The binder covers a mostly helical face of a DUF892 family protein from Flavobacterium sp., along with an adjoining loop. This surface mixes hydrophobic side chains with charged and polar ones. The binder is a nanobody, numbered sequentially along its chain. All structures and outcomes here come from computation, not experiment.

Target sequence: MITTKNNQPNQNKTDNSFQKHIESKNCNAFLDELIDIYNSEKNLNVTLPEMIKNAHDTETEKALTTHLKFTQEHIKRLEDFFVSINQPVN

Starting nanobody, the first working design: QVQLQESGGGLVQAGGSLRLSCAASGSISSINIMGWYRQAPGKLRELVAAISSSDHTFYADSVKGRFTISRDNAKNTVYLQMNSLKAEDTAVYYCNAMRITKRRIENYWGQGTQVTVSS

## Variant 1

Is the R104Y variant predicted to bind worse than the working design? Yes, far worse. R104, in the binder's CDR3, only grazes target I35. With tyrosine there, the model cannot place the binder reliably, a loss that so faint a contact does not explain.

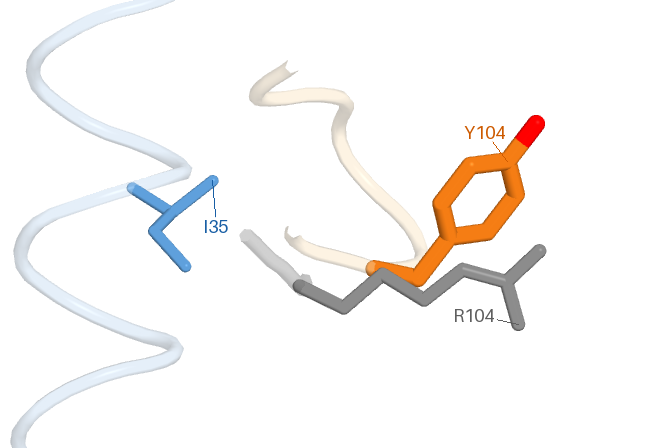
R104Y is overlaid on the earlier pose near target I35, with the old side chain gray, the new one orange and target residues blue. The close-ups each come from a single predicted structure, whose polar contacts are dashed; the text follows the consensus of the predictions, so the two can differ.

## Variant 2

Is S54E/F58I bad news for predicted binding? Yes, very bad news. In CDR2, S54 hydrogen-bonds to target K42, and F58 lies against target E79, D80 and V83. The variant has no dependable pose, and either mutation could be responsible.

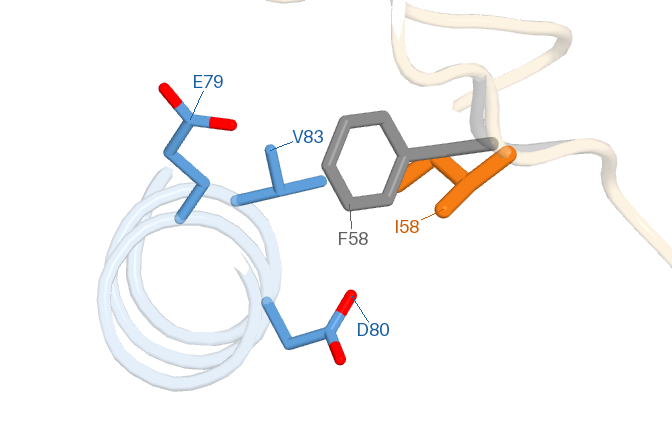
F58I is overlaid near target E79, D80 and V83.

## Variant 3

Is the binder expected to bind better with S53Q/S54E? No, much worse. Both CDR2 serines hydrogen-bond to target K42. Glutamate could in principle pair with that lysine, but no clear binding mode emerges, perhaps because the longer side chains fit poorly.

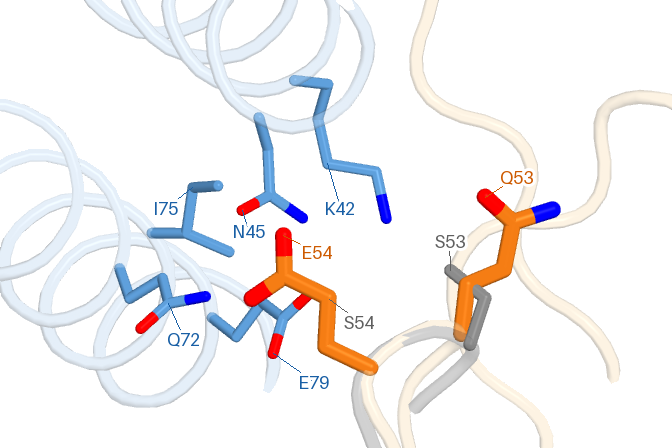
S53Q/S54E is overlaid near target K42, I75 and E79.

## Variant 4

Does N32H/T101V bind worse in the model? Yes, far worse. N32 in CDR1 rests against target Y38, while T101 in CDR3 brushes target I35 and N39. The pose becomes uncertain, and the old contacts do not reveal which mutation matters.

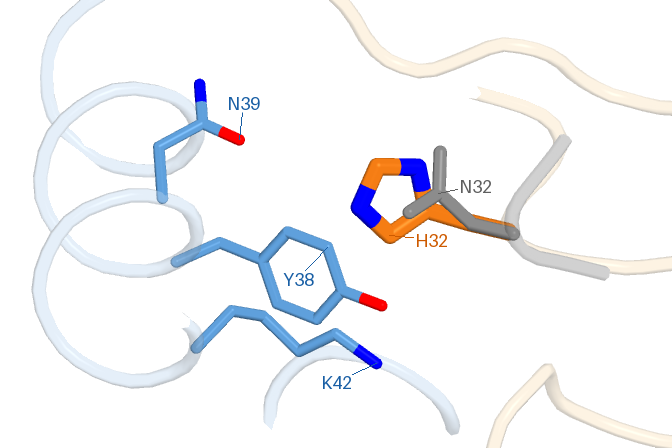
N32H is overlaid near target Y38, N39 and K42.

## Variant 5

Does M98R spell trouble for predicted binding? Yes, serious trouble. M98 in CDR3 nestles against target F82 and N86. Arginine leaves the binder without a trustworthy placement, possibly because its broad, charged tip is hard to accommodate there.

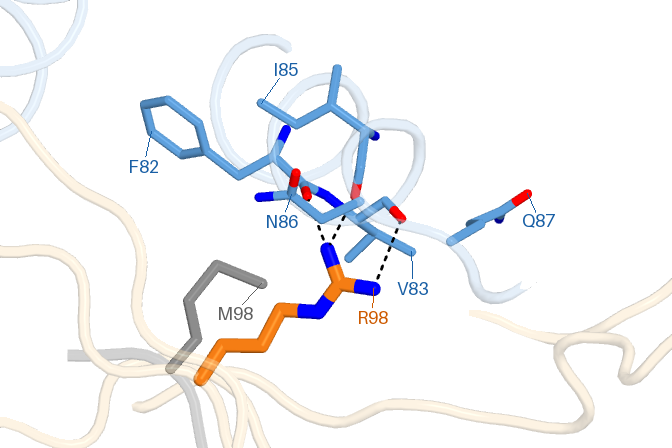
M98R is shown with target F82, V83 and N86.

## Variant 6

Does I100K improve computed binding? No, it makes it much worse. I100 in CDR3 sits against a hydrophobic patch formed by target I35, Y38 and F82. Lysine would probably bury a charge there, and no reliable pose is found.

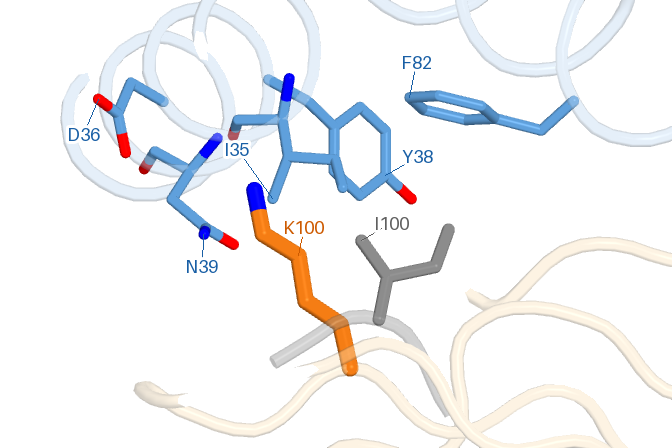
I100K is overlaid near target I35, Y38 and F82.

## Variant 7

Is N107P predicted to be the weaker binder? Yes, by a wide margin. N107 in CDR3 hydrogen-bonds to target N86. Proline lacks that side-chain amide and restricts the backbone, and either change might explain why the pose is now in doubt.

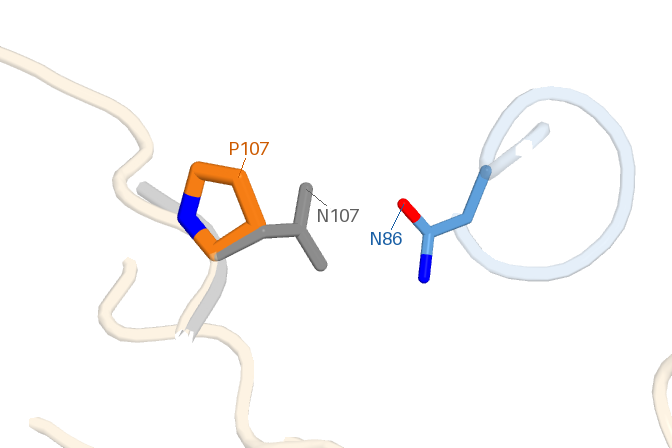
N107P is overlaid near target N86.

## Variant 8

Is N32W/I100W bad news for modelled binding? Yes, very bad news. Binder N32 and I100 both contact target Y38, with I100 also reaching target I35 and F82. The variant finds no convincing fit, plausibly because tryptophan is too bulky at one or both sites.

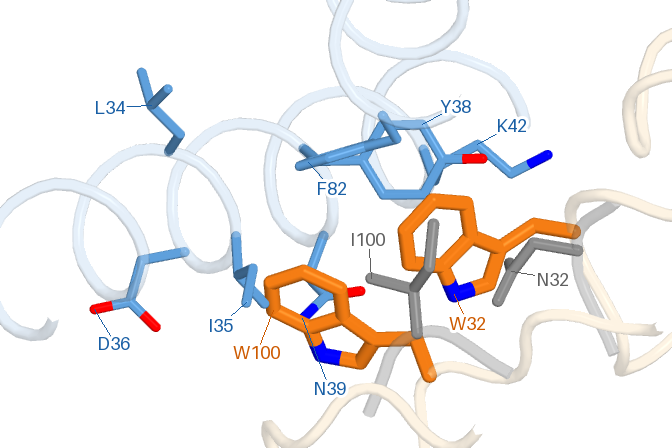
N32W/I100W is overlaid near target I35, Y38 and F82.

## Variant 9

Should the binder hold on better with S53L/F58D, according to the model? No, far worse. Leucine cannot keep the hydrogen bond from S53 to target K42, and aspartate at 58 would face the acidic target E79 and D80. Either could account for the unresolved pose.

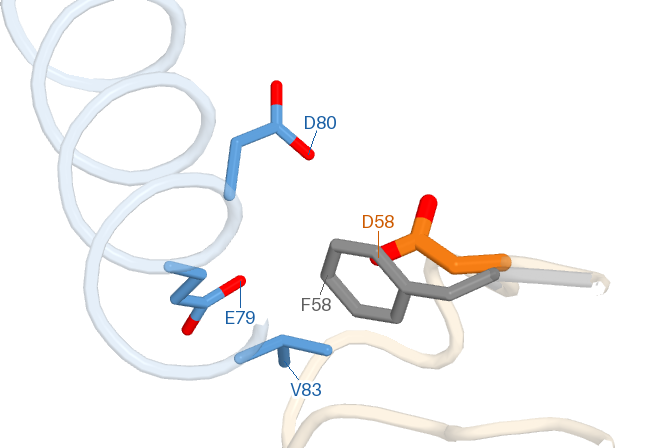
F58D is overlaid near target E79, D80 and V83.

## Variant 10

Is N96W/K102P expected to bind worse? Yes, worse. In CDR3, N96 hydrogen-bonds to target N86, and K102 skims target I35 and N39. The variant cannot be placed with confidence. Losing that bond or stiffening the loop may contribute.

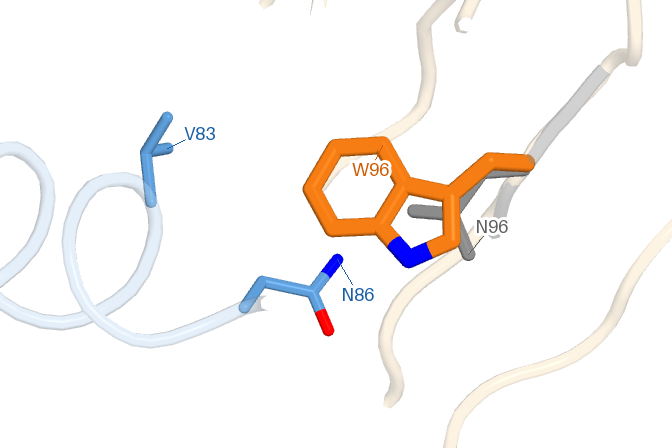
N96W is overlaid near target V83 and N86.

## Variant 11

Does M98R/R103D harm predicted binding? Yes, severely. Binder M98 lies against target F82 and N86, and R103 lightly touches target D32, I35 and D36. Aspartate would bring like charges together, but M98R alone already unsettles the pose, so the role of R103D is unknown.

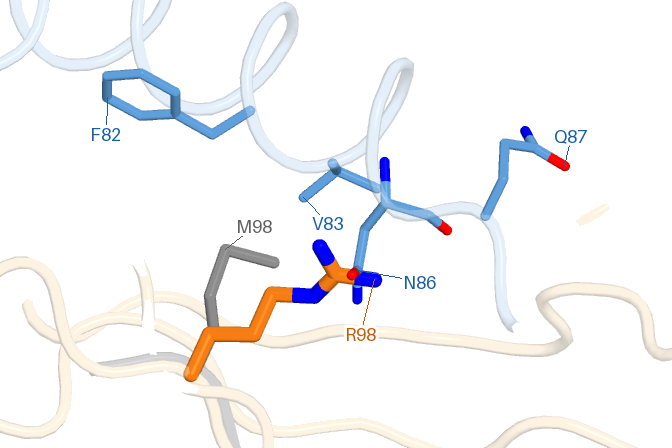
M98R is overlaid near target F82, V83 and N86.

## Variant 12

Is computed binding better with M98F? No, much worse. An aromatic ring might seem a natural neighbor for target F82, yet methionine's contacts give way to an uncertain pose. The site may need a slender, flexible side chain.

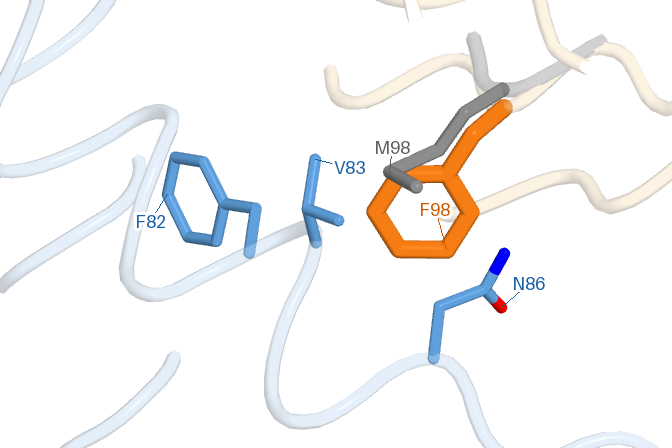
M98F is overlaid near target F82, V83 and N86.

## Variant 13

Is T101G/R104K predicted to bind worse than the working design? No, it's better. Both CDR3 positions still graze target I35, and 101 still brushes target N39, so the contacts do not explain the gain. Glycine may let the loop relax, but neither mutation is tested alone. Both enter the working design.

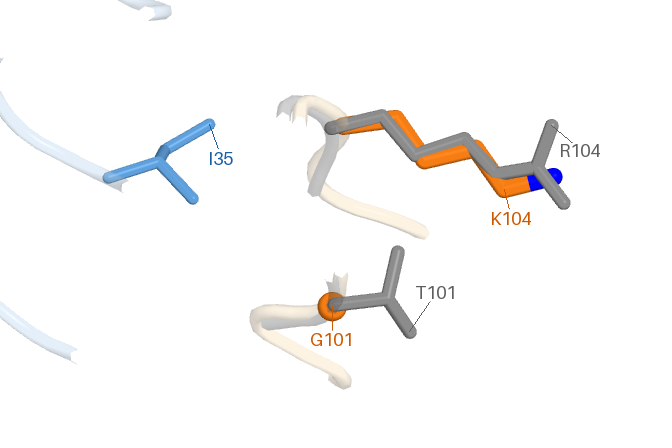
T101G/R104K is shown beside target I35.

## Variant 14

Is S54D/G101F bad news for predicted binding? No, neither good nor bad. Binder D54 turns the hydrogen bond with target K42 into a salt bridge but sits near the like-charged target E79. F101 makes no lasting contact, while binder N32 gains a hydrogen bond to target Y38. These effects may cancel, and neither mutation is kept.

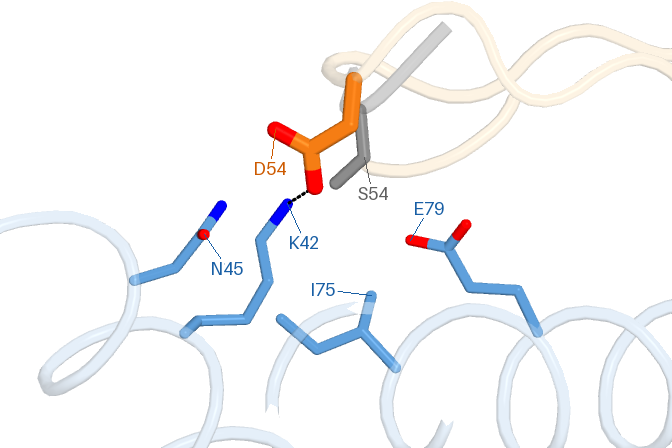
S54D is shown near target K42 and E79, with the old binder overlaid on the new pose.

## Variant 15

Does the binder bind better in the model with S53D? No, far worse. S53 hydrogen-bonds to target K42, and aspartate might pair with it, yet no reliable pose results. Repulsion from nearby target E79 may dominate in this version of the binder.

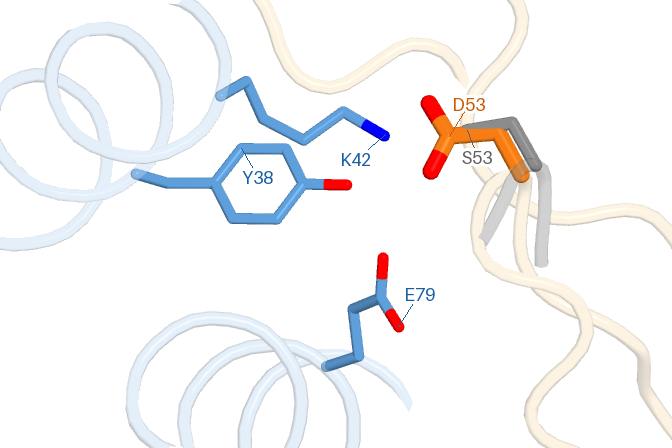
S53D is overlaid near target Y38, K42 and E79.

## Variant 16

Is F58G computed to bind worse? Yes, much worse. The ring's contacts with target E79, D80 and V83 vanish, glycine makes no steady contact, and the binder shifts. Removing the side chain probably leaves a gap that nothing else compensates for.

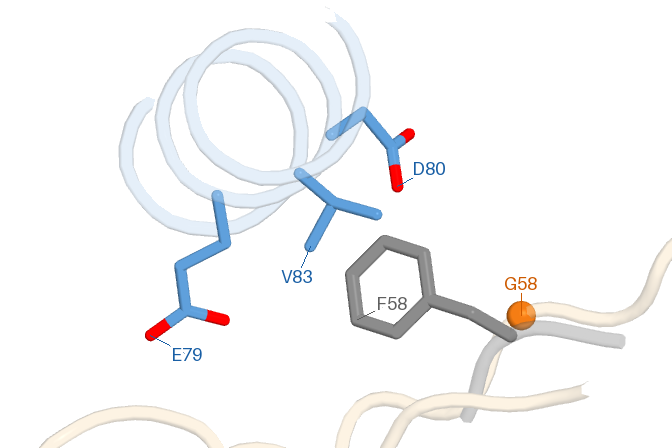
F58G is shown with target E79, D80 and V83.

## Variant 17

Does H56Q/I100V set back predicted binding? Yes, badly. In the working design, H56 in CDR2 leans on target K76 and hydrogen-bonds to target E79 and D80, while I100 covers the hydrophobic patch. Although the mutations are modest, the pose becomes unreliable. Their effects cannot be separated.

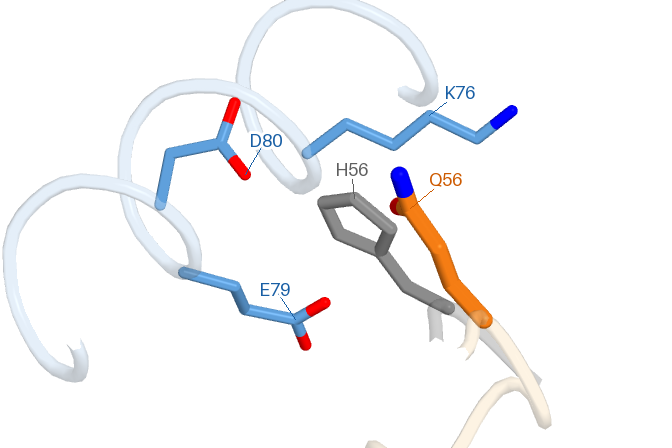
H56Q is overlaid near target K76, E79 and D80.

## Variant 18

Is the binder expected to bind better with F58P/M98K? Yes, better. P58 only skims target D80 and V83, while K98 rests against V83 in place of methionine's partners, target F82 and N86. Binder Y37 trades its hydrogen bond to target N86 for one to the V83 backbone, and the backbone of binder G101 bonds to target N39. Binder H56 loses its bond to target E79, and W109 its contact with target P88.

Lysine is slender like methionine, and the pair may let the binder settle differently, though neither mutation can be credited alone. Both are carried forward.

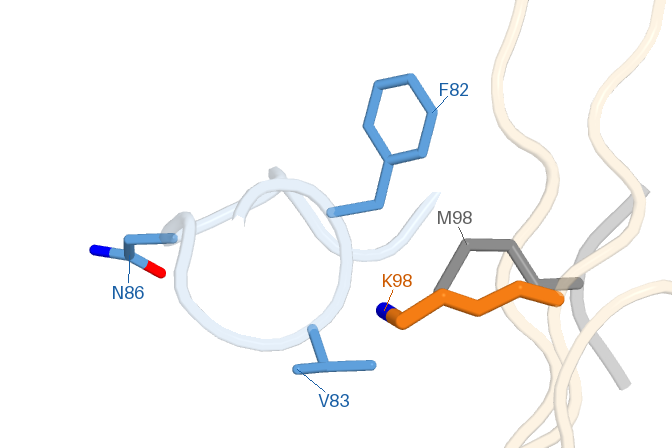
M98K is shown with target F82, V83 and N86.

## Variant 19

Is S53D predicted to bind worse than the current working design? No, it's better, and it is kept. Binder D53 replaces serine's hydrogen bond to target K42 with a salt bridge, although it lies near target E79 and binder I100 loses contact with target I35. The same mutation fares far worse in variant 15, so F58P/M98K probably creates a setting in which the attraction outweighs the repulsion.

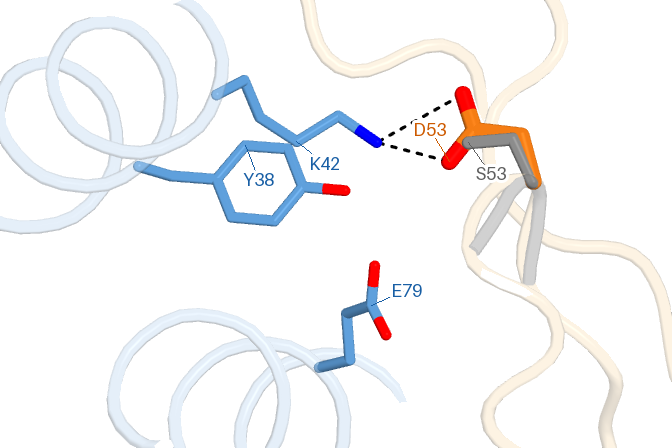
S53D is shown with target Y38, K42 and E79.

## The resulting design

The best design carries S53D/F58P/M98K/T101G/R104K. It is predicted to bind far better than the starting nanobody, with a confidently modelled interface.

Final sequence: QVQLQESGGGLVQAGGSLRLSCAASGSISSINIMGWYRQAPGKLRELVAAISDSDHTPYADSVKGRFTISRDNAKNTVYLQMNSLKAEDTAVYYCNAKRIGKRKIENYWGQGTQVTVSS

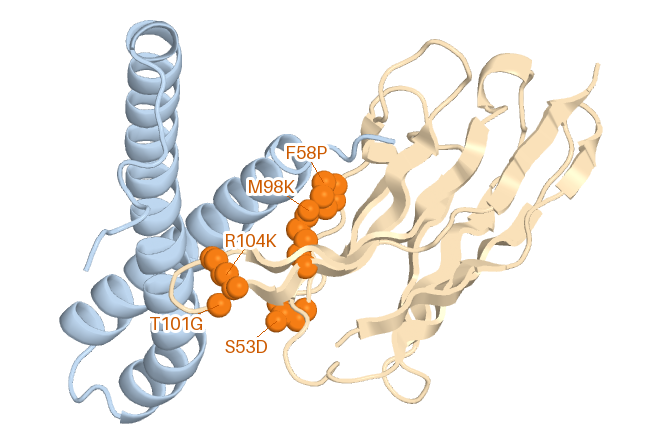
The final complex shows the target in pale blue, the binder in pale orange and the changed side chains as orange spheres.

## What this target wants

The predictions favor hydrophobic cover for target I35, Y38 and F82, supplied by binder I100 and I105. Target V83 is met by binder I33, L47 and K98, and target P88 by binder R45 and W109.

Around these contacts, they favor compact polar side chains. Binder D53 and S54 engage target K42, S52 bonds to target E79, H56 to target D80, and N107 to target N86. Backbone hydrogen bonds join binder G101 to target N39 and binder Y37 to target V83.

The predictions argue against lysine at binder position 100, arginine or phenylalanine at 98, tyrosine at 104, proline at 107 and glycine at 58. Longer side chains at 53 and 54 also fare poorly, though they appear only in combinations. Context matters too: P58 and K98 are supported only as a pair, and D53 is favored only once that pair is in place.